The target is an addiction module antidote protein of the HigA family, from Desulfobulbales.

Target sequence: MGAMHNPPHPGEIIKEDVLEAEGISVTEASRQLGVSRVTLSRLLNGKSGISVDMALRLSQWLGTTPELWLRMQDSCDLWQAGKTKRPKVKPLQSRETTSSPS

Starting binder sequence: MPRRLTPEELREAERLFREIKRAYDEAIRETGGDGRAVREAVREAVREARAEGRLSEVPSIVEILLSYLDPDFDRLAREAIRRAIARR

All structures and binding outcomes here come from computation, and none has been measured.

## Step 1: G33S

With G33S, the binder is predicted to bind the target much less tightly. The backbone of this loop glycine hydrogen-bonds to target H5, whereas the variant cannot be placed reliably on the target. The loop may need a conformation that glycine adopts most easily. The parent sequence is unchanged.

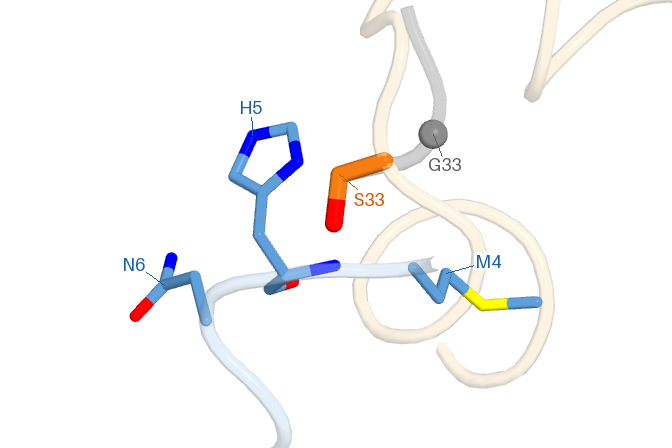
G33S laid onto the parent's pose near target M4, H5 and N6, with the old residue gray, the new one orange and the target's residues blue. Only one of the repeated predictions is pictured each time, with dashes for its possible hydrogen bonds; only those that persist from model to model count as bonds in the text.

## Step 2: R39Y, V62L and Y68P

One would expect the R39Y/V62L/Y68P variant to bind more tightly than the parent sequence. In helix 2, tyrosine gives up arginine's salt bridges to target E16 and D17, but lies against P8 and I13 and hydrogen-bonds to D17. In helix 3, leucine keeps valine's contacts with target T64 and W69 and also reaches target V18 and L62. Loop residue P68 only grazes target M4, where tyrosine touched M4, P8 and M72. Fuller coverage of nonpolar surface by residues 39 and 62 may outweigh the losses, although no substitution is isolated. All three are carried forward.

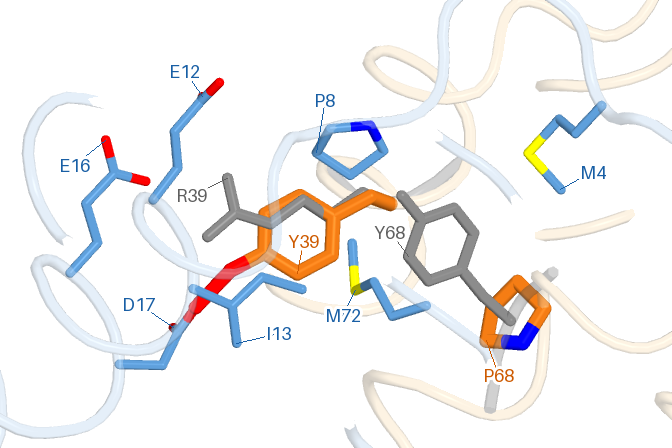
R39Y and Y68P beside target M4, P8, I13, D17 and M72.

## Step 3: I28K and R43P

In the prediction, the I28K/R43P form performs far worse than the parent sequence, and its placement is uncertain. I28 in helix 1 has no stable target contact to lose, but R43 forms salt bridges with target E16 and D17. Proline removes that charge and probably distorts helix 2, while K28 might disturb the binder's own core. Neither is kept.

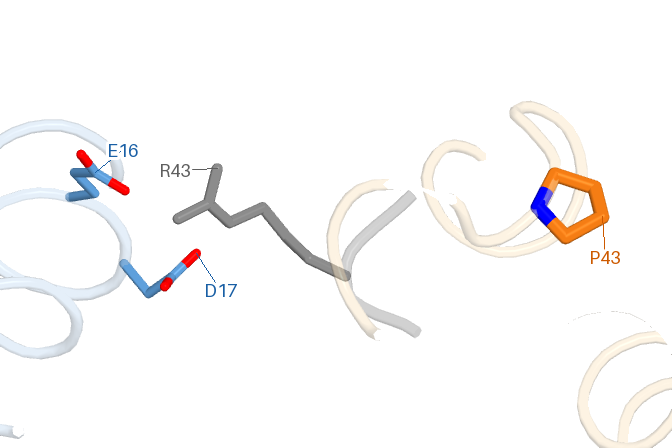
R43P laid onto the parent's pose beside target E16 and D17.

## Step 4: E63I and P71L

With E63I and P71L, modelled binding weakens. E63 in helix 3 only brushes target L68, and loop residue P71 only brushes target M1. Neither replacement makes a lasting contact. These marginal changes do not explain the result, and both substitutions are dropped.

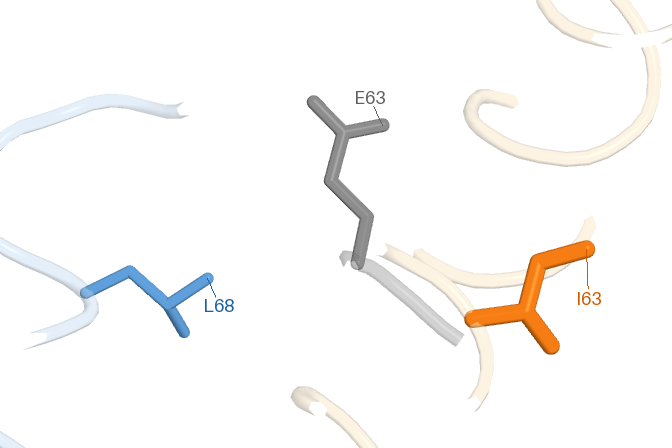
E63I near target L68.

## Step 5: G33R and L62I

The G33R/L62I variant is expected to bind more weakly than the parent sequence. R33 retains backbone bonding to target H5 and adds contacts with M1 and G2. Isoleucine still meets target V18, T64 and W69 but loses target L62. Either the loss of glycine or the altered branching at position 62 could be responsible, and neither change is retained.

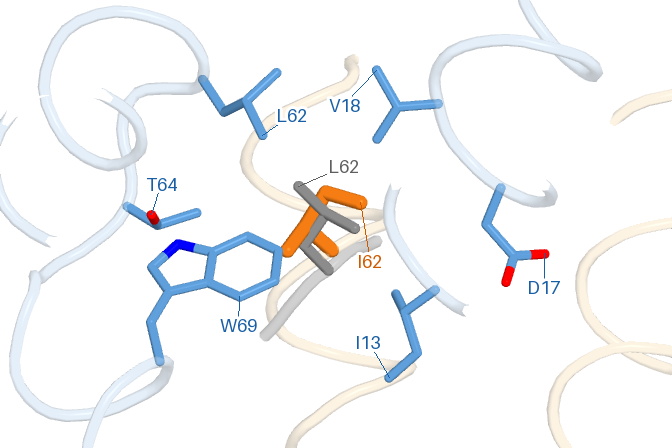
L62I among target V18, L62, T64 and W69.

## Step 6: L69Q

The L69Q form is predicted to perform better than the parent sequence. Leucine in this loop touches target M4 and M72, while glutamine touches M4, P7 and S75. Binder Y24 and Y39 also gain contact with M4, and R36 with N6, although Y39 loses its hydrogen bond to D17. A longer side chain with a polar tip may suit this partly polar edge and help seat the target's N-terminal loop. L69Q joins the parent sequence.

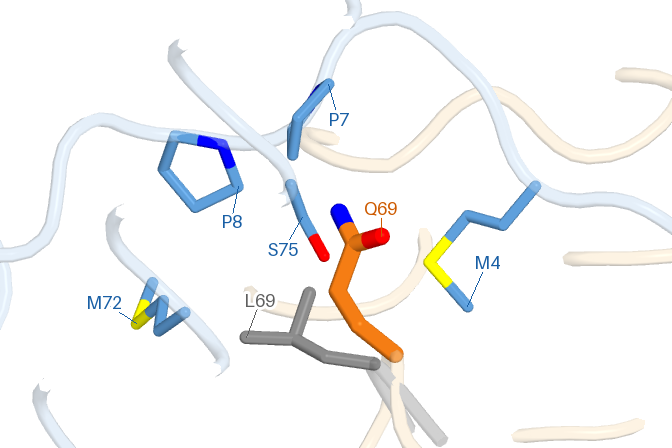
L69Q beside target M4, P7, M72 and S75.

## Step 7: G35A

With G35A, the binder appears in the model to bind less tightly. At the start of helix 2, alanine preserves glycine's backbone hydrogen bond to target H5 and adds contact with M4 and P7. However, binder R36 loses its side-on contact with N6, and Y39 loses M4 and M72. Even a methyl group may crowd the target's loop here, so glycine stays.

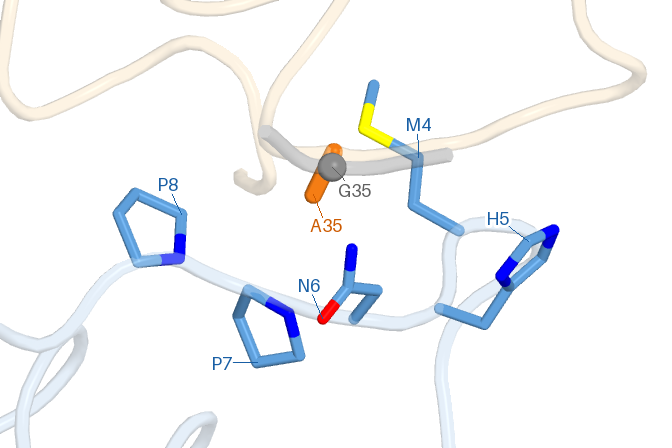
G35A against target M4, H5 and P7.

## Step 8: G35A, Q69V and D70P

One would expect the G35A/Q69V/D70P variant to bind far more weakly than the parent sequence. A35 again presses against the target's loop, and binder G33 loses its hydrogen bonds to H5. Valine makes none of Q69's contacts with target M4, P7 and S75, and proline removes D70's salt bridge to target R71. The deficit exceeds that of G35A alone, suggesting a further cost from one or both loop substitutions. All are discarded.

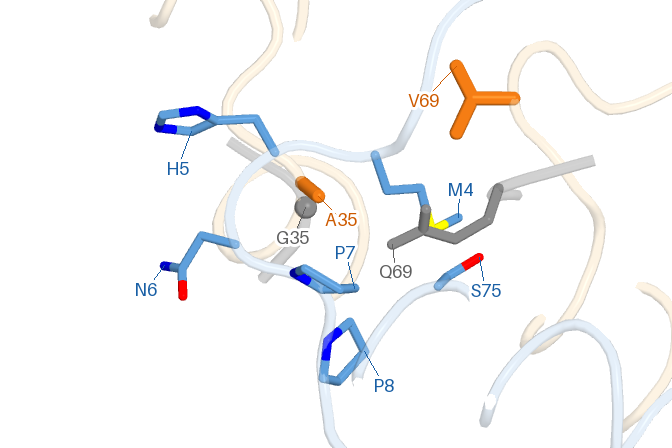
G35A and Q69V near target M4, H5, P7 and S75.

## Step 9: L65I and R78L

The L65I/R78L form outperforms the parent sequence in the prediction. In helix 3, isoleucine keeps leucine's contact with target D17 and adds the nonpolar I13. Binder R43 gains contact with I13 and a salt bridge to E12, although binder E40 also comes close to that like-charged residue. Position 78 in helix 4 has no persistent target contact in either form. A better fit at position 65 is plausible, but an effect of L78 on the fold cannot be excluded. Both are carried forward.

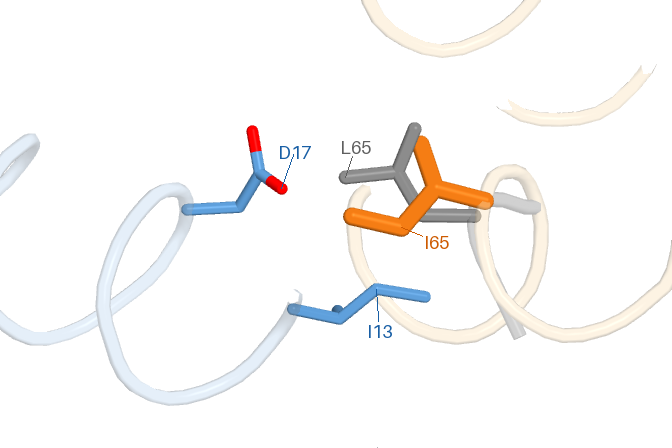
L65I beside target I13 and D17.

## Step 10: G33A and R47K

With G33A and R47K, predicted binding is weaker. Alanine preserves the backbone hydrogen bonds to target H5. In helix 2, lysine fails to maintain R47's salt bridges to target E16 and D17 despite having the same charge, and binder R43 loses E12 and I13. Arginine's reach may matter, but the accompanying loss of glycine prevents a firm assignment. The parent sequence stands.

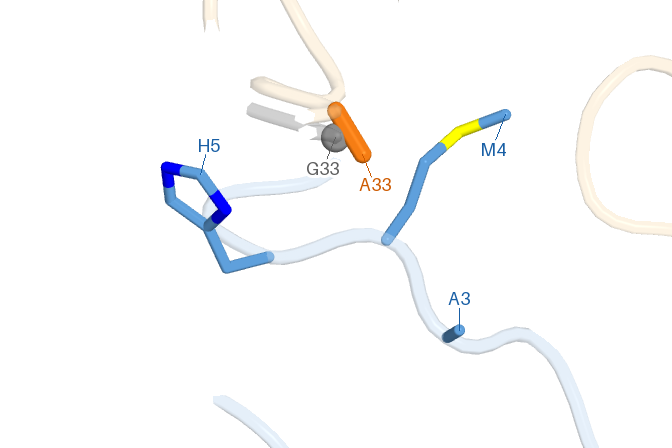
G33A near target A3, M4 and H5.

## Step 11: R47N, V58N and S67L

The R47N/V58N/S67L variant is expected to bind much more weakly than the parent sequence. N47 loses the salt bridges to target E16 and D17. In helix 3, N58 replaces valine's contact with target E22 by hydrogen bonds to E22 and the D17 backbone, while residue 67 skims target L68 as either serine or leucine. The new hydrogen bonds seem insufficient to offset the lost charge pairing, and none of the substitutions is kept.

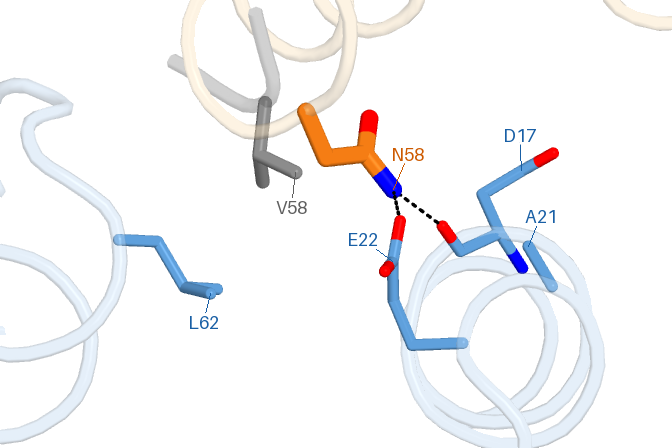
V58N beside target D17 and E22.

## Step 12: R36M and L62Y

The modelled R36M/L62Y form performs far worse than the parent sequence. In helix 2, methionine keeps the backbone hydrogen bond to target N6 and touches P8 and E12, but cannot reproduce arginine's salt bridge to E12. Tyrosine retains target V18 and L62 and hydrogen-bonds to E22, yet loses T64 and W69, suggesting that its ring fits leucine's site poorly. Either change could account for the decline, and both are dropped.

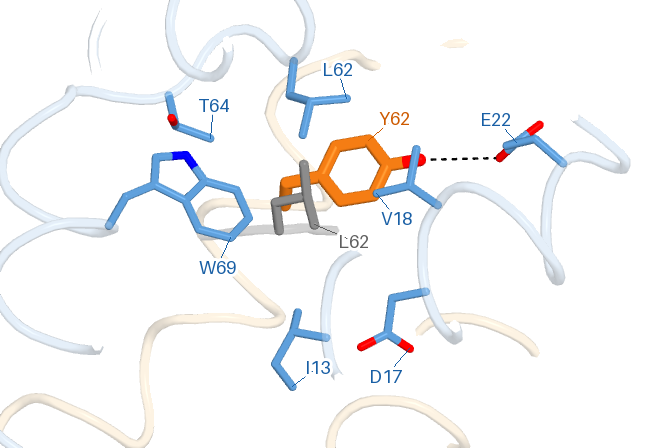
L62Y among target V18, E22, L62, T64 and W69.

## Step 13: D34N, R47N and R50Y

With D34N, R47N and R50Y, the binder is predicted to bind much less tightly. Loop residue N34 keeps aspartate's hydrogen bond to target N6 and adds contact with H5. Neither N47 nor Y50 engages the target consistently, so helix 2 loses R47's salt bridges to E16 and D17 and R50's bonds to E22 and the D17 backbone. Removing positive charge opposite this acidic surface is the likeliest cause. The parent sequence is retained.

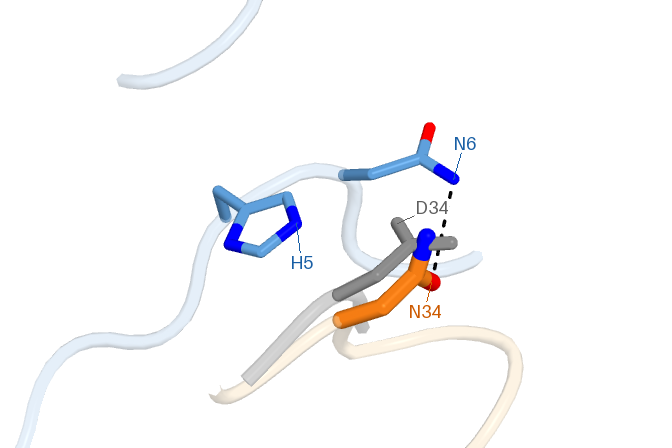
D34N beside target H5 and N6.

## Step 14: R43K and L62I

One would expect the R43K/L62I variant to bind more weakly than the parent sequence. Lysine keeps the salt bridges to target E16 and D17 but loses arginine's contacts with E12 and I13. Isoleucine gains target D17 and, as in step 5, loses target L62. That recurrence suggests leucine fits better, although L62I is not tested alone in either step. Neither substitution is adopted.

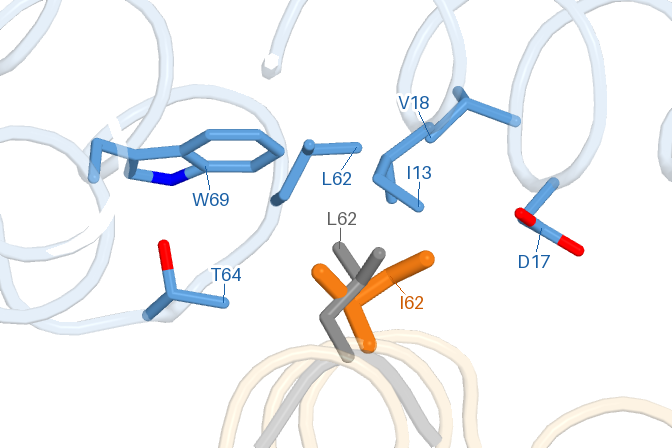
L62I among target D17, V18, L62, T64 and W69.

## Step 15: R50S

The R50S form falls below the parent sequence in predicted performance. Serine in helix 2 makes neither arginine's salt bridge to target E22 nor its hydrogen bond to the D17 backbone, and binder R43 also loses E12 and I13. This single substitution supports a role for a long, positive side chain here, and R50 stays.

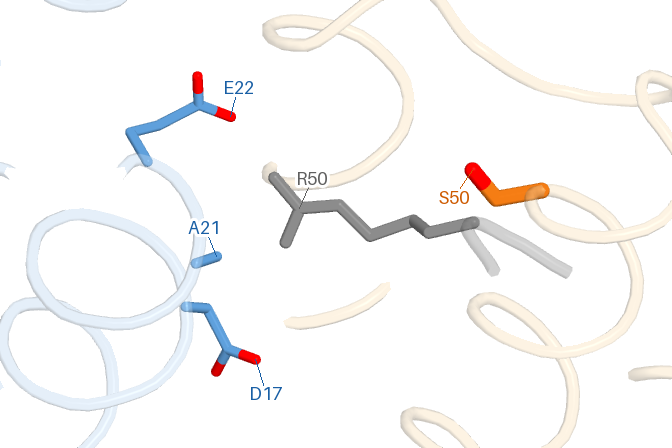
R50S near target D17, A21 and E22.

## Step 16: P59L

With P59L, computed binding is much weaker. Proline in helix 3 rests against target G63, whereas leucine contacts target L62 and T64 and the binder shifts position. Binder Y39 gains contact with D17 but loses M4 and M72. The bulkier side chain probably cannot fit the original close approach, and it is not kept.

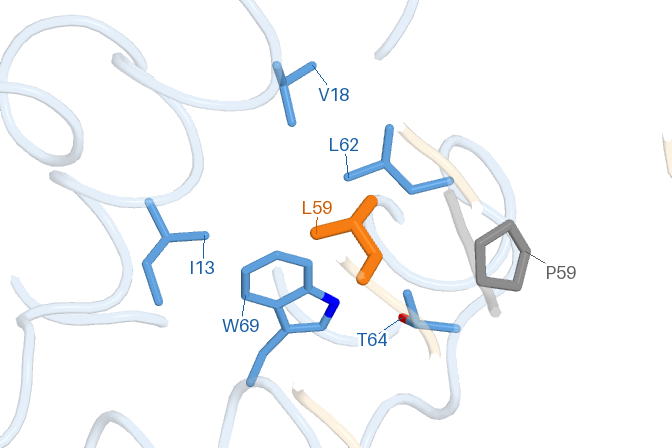
P59L near target L62 and T64, with the parent binder laid onto the new pose.

## Final design and target preferences

The best design is the step 9 variant, which carries R39Y, V62L, L65I, Y68P, L69Q and R78L. It has a confidently modelled interface and is predicted to bind far better than the starting binder.

Final sequence: MPRRLTPEELREAERLFREIKRAYDEAIRETGGDGRAVYEAVREAVREARAEGRLSEVPSILEIILSPQDPDFDRLALEAIRRAIARR

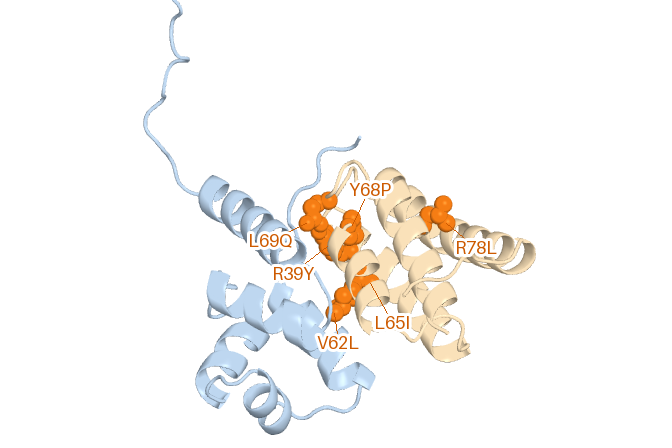
The final complex, with the target pale blue, the binder pale orange and side chains that differ from the start as orange spheres.

The predictions favor a close backbone fit to the target's N-terminal loop. Binder residues 33 to 36 hydrogen-bond to target H5 and N6, with glycine preferred at 33 and 35. Nearby, glutamine at binder position 69 is favored over leucine beside target M4.

They also favor arginines at binder positions 36, 43, 47 and 50, facing target E12, E16, D17 and E22. Only R50 is tested in isolation, but every variant that replaces one of these fares worse, even with lysine.

The target's nonpolar surface appears to suit binder Y39 against P8, I13 and M72, and the medium-sized aliphatic L62, I65 and L66 against V18, I13 and W69. This evidence comes from combined substitutions and, for L66, from contacts alone. Binder position 59 favors compact proline over leucine opposite target G63.

The predictions argue against adding side chains at the two glycines, adding bulk at 59 or 62, placing proline within helix 2, and removing the arginines that face the acidic surface. New contacts at a substituted position do not by themselves signal improvement, since they can coincide with losses elsewhere.